Nanobody variants against a Bradyrhizobium LprI-domain protein

The starting design was a 125-residue nanobody (VHH) modelled against a helical surface of a lysozyme inhibitor LprI N-terminal domain-containing protein from an unclassified Bradyrhizobium.

Target sequence: MRQATSNAGAGSSANHRQVLSLAAGVALLAGVTTAHAQSTGIASCDDFLTKYDACVVSKVPEAQRAMYKTQIDQTRKAWVDMAKNPSTKATMDATCKQTLDATKASLTAYGCSF

Starting design: QVQLVESGGGSVQAGGSLRLSCAASGNMYYFQAIGWFRQGPGKEREGVASIILLVSSTYYTDSVKGRFTISQDNAKNTIYLQMNSLKPEDTAMYFCAGQRTFREDLLLPRNYDYWGRGTQVTVSS

The predicted pose of the binder on its target:
Amino acid sequence: MRQATSNAGAGSSANHRQVLSLAAGVALLAGVTTAHAQSTGIASCDDFLTKYDACVVSKVPEAQRAMYKTQIDQTRKAWVDMAKNPSTKATMDATCKQTLDATKASLTAYGCSF
Amino acid sequence: QVQLVESGGGSVQAGGSLRLSCAASGNMYYFQAIGWFRQGPGKEREGVASIILLVSSTYYTDSVKGRFTISQDNAKNTIYLQMNSLKPEDTAMYFCAGQRTFREDLLLPRNYDYWGRGTQVTVSS
Repeated sequence: MRQATSNAGAGSSANHRQVLSLAAGVALLAGVTTAHAQSTGIASCDDFLTKYDACVVSKVPEAQRAMYKTQIDQTRKAWVDMAKNPSTKATMDATCKQTLDATKASLTAYGCSF
Repeated sequence: QVQLVESGGGSVQAGGSLRLSCAASGNMYYFQAIGWFRQGPGKEREGVASIILLVSSTYYTDSVKGRFTISQDNAKNTIYLQMNSLKPEDTAMYFCAGQRTFREDLLLPRNYDYWGRGTQVTVSS
């Protein structure tokens, strides 16, 4: 799916209205299914994907962003699928940590921090 | 699980060009890196070019730099090797290989666990 971020960009206050009592506020945040990326269920993998996506949005030139976003989305799909199989899941923490290291080296020219 | 299938091999005269394709049977991002390897008559298998898919970083052995280009096509789930200015010494069986867990060196055959069956390239003088 897509990002539903909020570009909420801050959001819509109004979606306007987001905006009920204290309990409603909490519930709205919990209940808003923005089009967030699916979790892999592996903390090191999810952390990496979140940081890489943020890097692409903030540091990569516009002309190249769509390509990197596609690569991130396809990687997330593959990792979600791998996490469903116990034998591939067992290697994913190490894989995602090593991918972080390789990605840091490759994206330093854009000024990304991990 | 995910298989790699090479195509595009053939015979050409020296100075010619070929494009090899490596099609993945599933999501190619199952692999952290994909590489092209070759084995000439009586020689050990050697790395030719590799790519880290997530960041599109490419690596080449010295003898092909400036002549060969590895690239990815996400829409076709395929990795290409464009081979230009071919020489008789480029004659070899060419293999596509995938690495699920990242391991340096990316041009070293023993760091790859998933292999295609190969496609023959023959360059005549």

All structures were generated by a model, and the effects on binding were computed from them, not measured. Numbering is sequential along each chain.

In the binder's CDR2, L54 lay among target F48, Y52, Q71 and I72, with V55 against target Y52, T103 and S106. Binder S56 and S57 hydrogen-bonded to target Q71 and S106, respectively. CDR1 followed the target from Q71 to M82 and also reached T95 and T99, while CDR3 met it between M82 and A102.

1. Binder L54→H was predicted to be very harmful relative to the starting design. Leucine had nestled against target F48, Y52, Q71 and I72, and with histidine the binder could not be placed reliably. A rigid, polar ring probably suited this largely hydrophobic patch poorly.

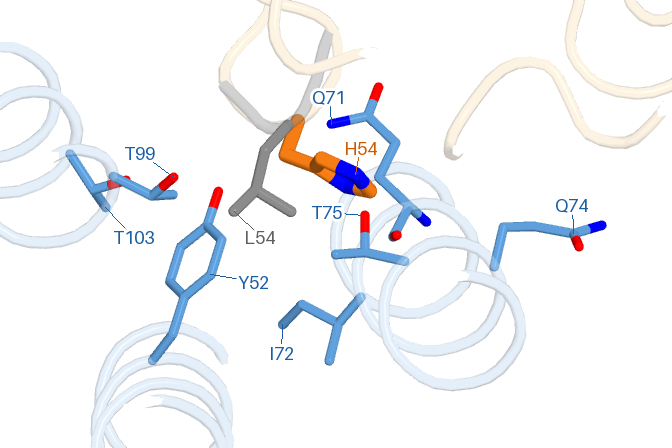
Binder L54→H laid onto the earlier pose, with the old side chain gray, the new one orange and target residues, including Y52, Q71 and I72, blue. These views use one predicted model apiece and draw its polar contacts as dashes; the text follows the consensus of the predictions, so the two can differ.

2. Binder L54→T, also made from the starting design, was predicted to be harmful, though less so than histidine. No dependable pose emerged. Threonine is shorter and more polar than leucine, and may have failed to reach target F48 and I72.

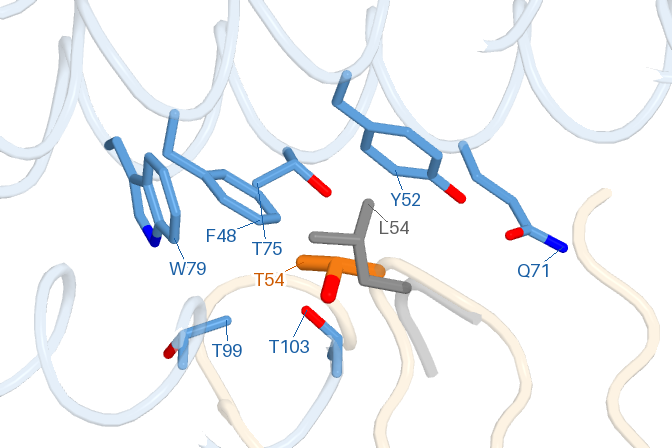
Binder L54→T among target F48, Y52, Q71 and T75.

3. Together, binder Y30→L and S56→T were predicted to do considerable harm. Y30 had rested on target M82 and S56 had hydrogen-bonded to target Q71, but the variant's placement was uncertain. This result alone could not assign the loss to either change.

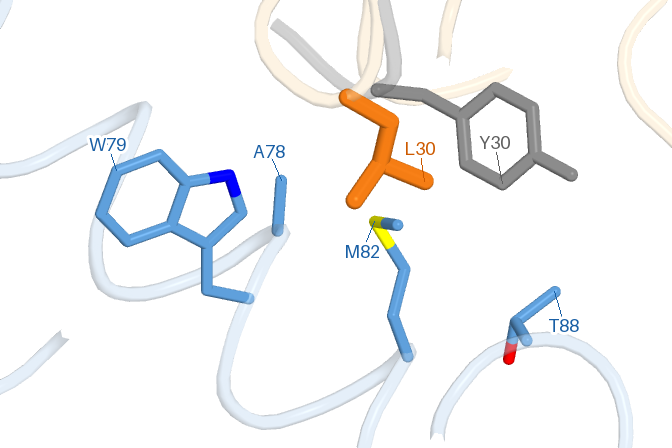
Binder Y30→L overlaid on the earlier pose, near target A78, W79 and M82.

4. For binder N27→L, the prediction was strongly harmful. Asparagine had hydrogen-bonded to the backbone of target Q74, which a leucine side chain cannot do. Losing that bond was a plausible cause, although the variant gave no trustworthy pose to inspect.

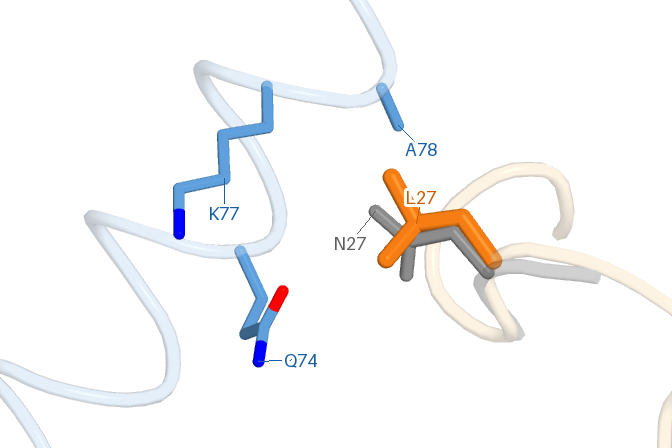
Binder N27→L overlaid on the earlier pose, beside target Q74, K77 and A78.

5. On its own, binder S56→T was predicted to be very harmful. Serine had bonded to target Q71, and although threonine retained a hydroxyl, the pose became uncertain. The extra methyl may have crowded the site or distorted the loop. This change could account for the loss in variant 3, leaving the effect of Y30→L unknown.

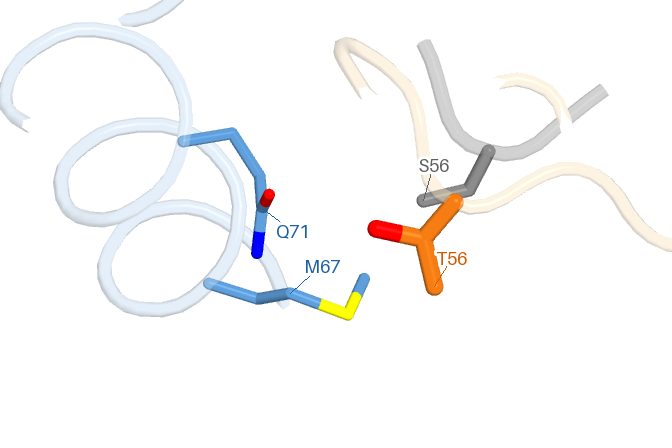
Binder S56→T beside target M67 and Q71.

6. Substantial harm was also predicted for binder L53→I. L53 had bonded to target Q71 through its backbone, so no lost side-chain contact explained why the variant lacked a reliable pose. Isoleucine branches next to the backbone and may have altered the shape of CDR2.

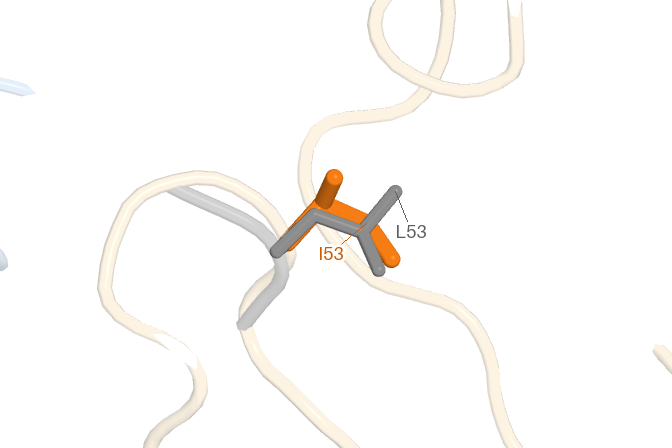
Binder L53→I overlaid on the earlier pose, with no target residue close enough to draw.

7. Binder L54→Q was predicted to be very harmful, and the starting design remained the best design so far. Glutamine put a polar amide where leucine had met target F48, Y52 and I72, and no convincing pose resulted. As with histidine and threonine, the site appeared to disfavor polarity.

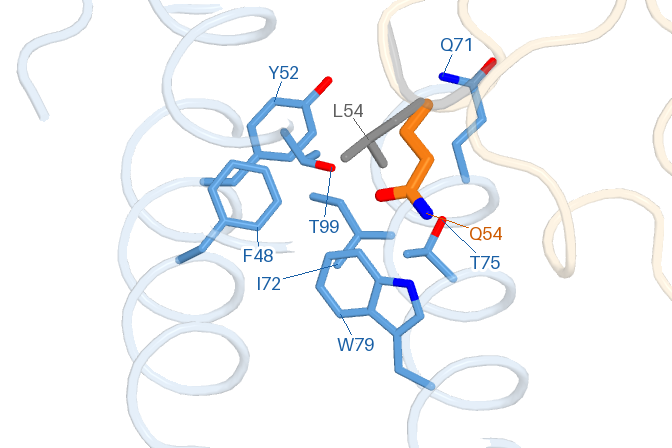
Binder L54→Q overlaid on the earlier pose, among target F48, Y52, Q71 and I72.

8. The binder pair Y29→F and R100→W was predicted to be very helpful, and this variant became the best design so far. F29 kept tyrosine's contacts with target Q71, Q74 and T75. W100 stayed against target T88 but gave up arginine's contact with M82 and bond to T91. Elsewhere, binder Y30 gained packing and a hydrogen bond with target D81, binder Q32 switched its bond from target T99 to W79, and binder V55 left target S106. Better seating of CDR1 may have contributed, but neither change could be credited separately.

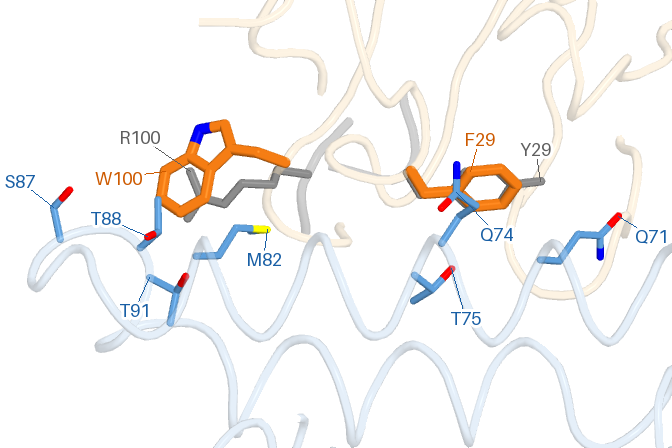
Binder Y29→F and R100→W with target Q71, Q74, T75, M82, T88 and T91.

9. Added to variant 8, binder L54→K was predicted to be severely harmful. Leucine had contacted target F48, Y52, Q71, I72 and T75, whereas lysine left the binder without a credible placement. The cost of burying a charge was a likely reason, consistent with the other polar replacements here.

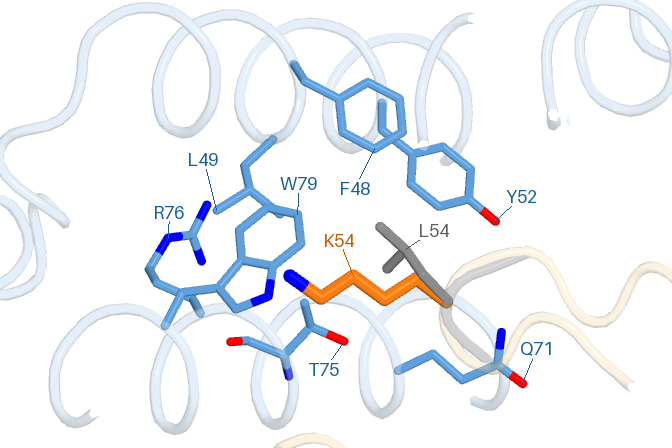
Binder L54→K overlaid on the earlier pose, among target F48, L49, Y52 and T75.

10. Binder E104→K was predicted to be helpful and was carried forward with the changes from variant 8. Glutamate had only grazed target A102, and lysine made no lasting target contact, so the contacts did not explain the gain. Reversing the charge might have acted through longer-range electrostatics or the conformation of CDR3.

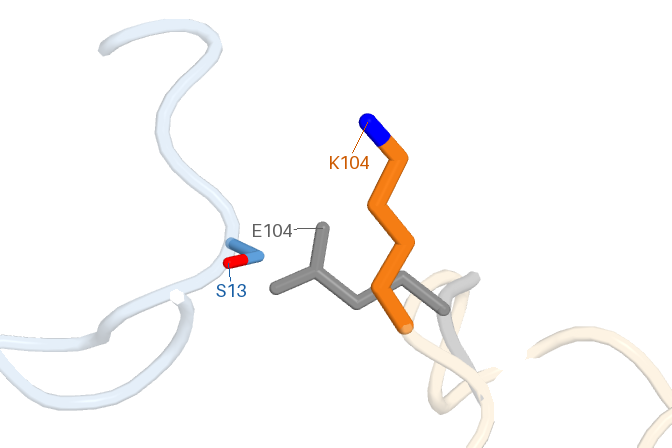
Binder E104→K with target S13, the old binder laid onto the new pose.

11. Against variant 10, binder F29→L was predicted to be very harmful. Phenylalanine had spanned target Q71, Q74 and T75, but leucine reached only Q74. The pose shifted, binder N27 lost its bond to the target Q74 backbone, and binder L54 lost its backbone bond to target Y52 and contact with I72. A broad aromatic ring, whether tyrosine or phenylalanine, seemed to help seat both loops.

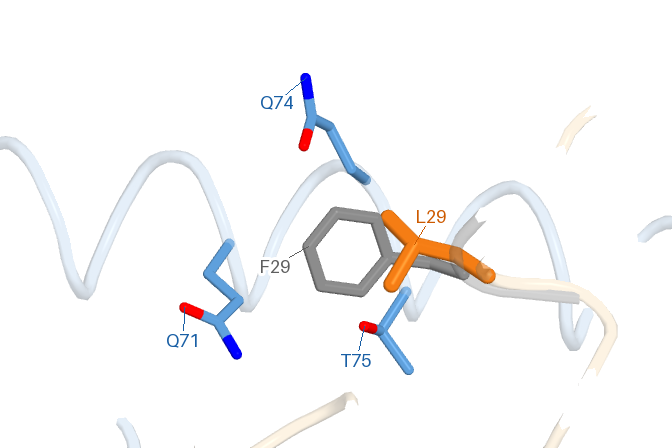
Binder F29→L against target Q71, Q74 and T75.

12. Binder R110→I was predicted to be harmless, leaving the design about level, and was not kept. Neither side chain held a persistent target contact, which may explain why removing the charge mattered so little.

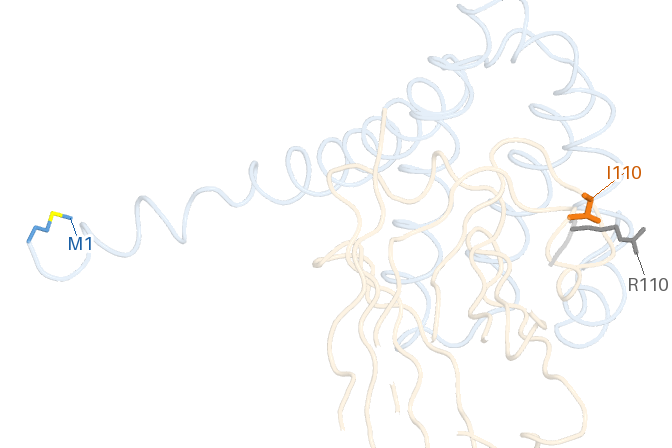
Binder R110→I with target M1.

13. The prediction for binder S57→I was helpful, making this variant the best design so far. Serine's hydrogen bond to target S106 gave way to isoleucine packing against T103 and L107. The binder shifted, losing the contact of its I52 with target T103 and the backbone bond from its L54 to target Y52. The new hydrophobic contact apparently outweighed those losses.

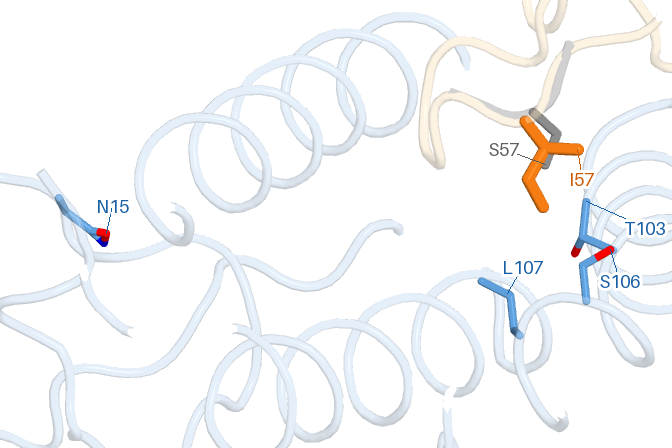
Binder S57→I near target T103, S106 and L107.

14. Binder Q32→T with I57→L was predicted to be harmless but no advance on variant 13, and neither change was kept. Q32 had bonded to target W79 and rested on T95, while threonine only brushed T95 and T99. Binder L57 met target T103 and S106 instead of T103 and L107. Binder I52 regained target T103, and binder F102 lost its backbone bond to target T95. The changes may each have been neutral or may have offset one another.

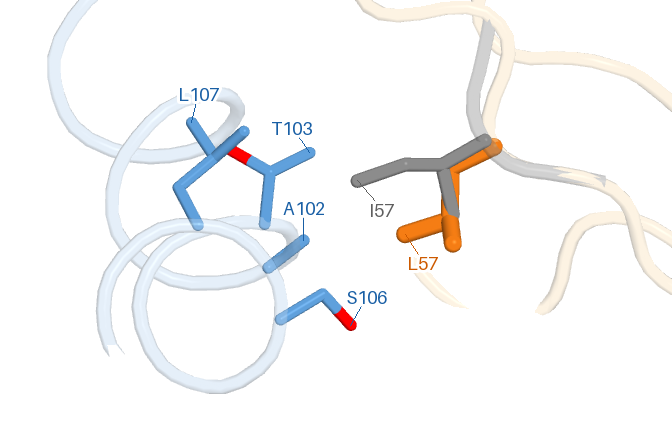
Binder I57→L near target A102, T103, S106 and L107.

15. Combining binder I57→T and R103→G was predicted to be very harmful. T57 hydrogen-bonded to target S106 in place of isoleucine's packing against T103 and L107. Binder R103 had held no stable target contact, and glycine scarcely reached target Q98. Binder L54 also lost target L49, and binder F102 its backbone bond to target T95. Reduced packing and a looser CDR3 were both possible causes.

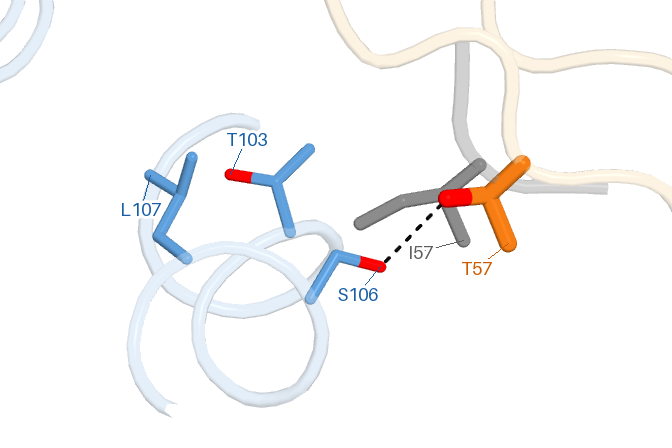
Binder I57→T from the paired variant, with target T103, S106 and L107.

16. Binder I57→T alone was predicted to be harmful relative to variant 13. Threonine made only glancing contact with target T103 and S106. The contact of binder I52 with target T103 and the backbone bond of binder L54 to target Y52 returned, but apparently could not replace isoleucine's packing. The larger loss in variant 15 suggested that R103→G had added harm there.

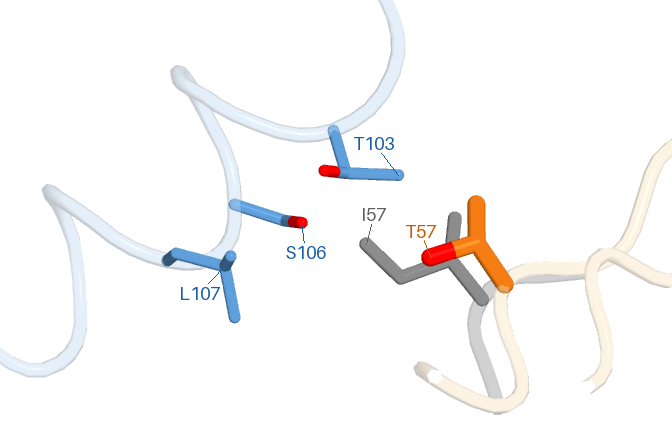
Binder I57→T as a single change, with target T103, S106 and L107.

17. Binder V55→M was predicted to be strongly harmful. Valine had touched target Y52 and L107. Methionine kept these, extended to target Y68, T103, S106 and Y110, and bonded to Q71 through its backbone. Binder T101 gained a bond to target T91. However, binder L54 lost target L49 and traded its backbone bond to Q71 for packing, and binder Q72 lost its bond to target Q71. The longer side chain may have won its contacts by unseating its neighbors.

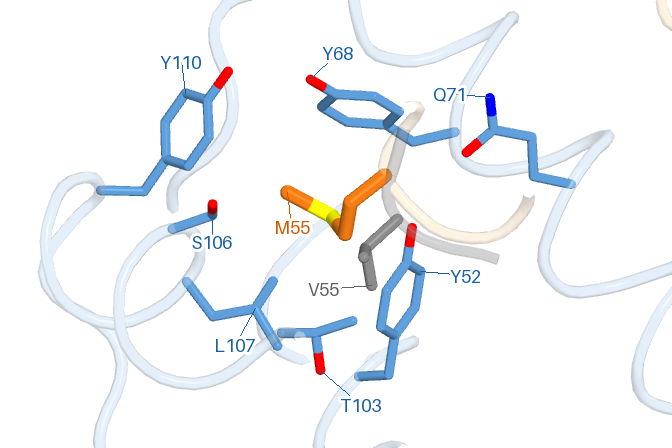
Binder V55→M among target Y52, Y68, Q71, L107 and Y110.

The best design overall was variant 13, carrying Y29→F, S57→I, R100→W and E104→K. It was predicted to bind far better than the starting design, and its interface was modelled with confidence.

Final design: QVQLVESGGGSVQAGGSLRLSCAASGNMFYFQAIGWFRQGPGKEREGVASIILLVSITYYTDSVKGRFTISQDNAKNTIYLQMNSLKPEDTAMYFCAGQWTFRKDLLLPRNYDYWGRGTQVTVSS

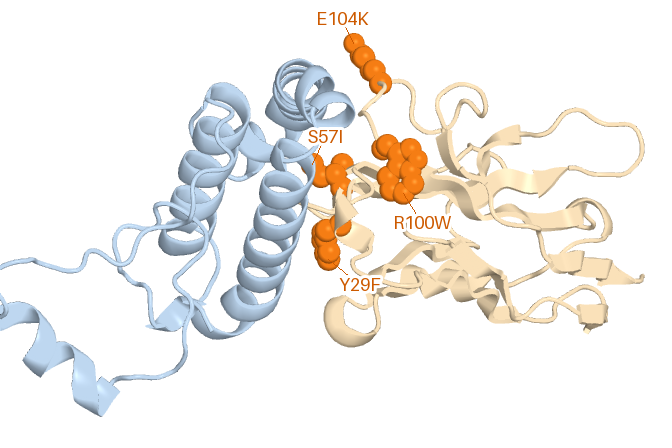
The final complex, with the target pale blue, the binder pale orange and the side chains that differ from the start as orange spheres.

For this target, the predictions favored a hydrophobic CDR2 with closely fitted side chains. That meant leucine at binder position 54 against target F48, L49, Y52, I72 and T75, compact valine at 55 against target Y52 and L107, and isoleucine (or possibly leucine) at 57 by target T103. In CDR1 they favored an aromatic ring at 29 across target Q71, Q74 and T75. Binder W100 was favored only as tested, alongside F29, and K104 helped without a steady contact. Binder F102, never varied, covered target T95, Q98, T99 and A102.

Hydrogen bonds surrounded this packing: binder N27 to the target Q74 backbone, Y30 to target D81, Q32 to target W79, and the binder's S56, L54 backbone and framework Q72 and N74 to target Q71. The predictions argued against polar or charged residues at binder position 54, small polar ones at 57, leucine at 27 or 29, branching next to the backbone at 53 or 56, and probably glycine at 103. They also disfavored methionine at 55, even though it touched more of the target.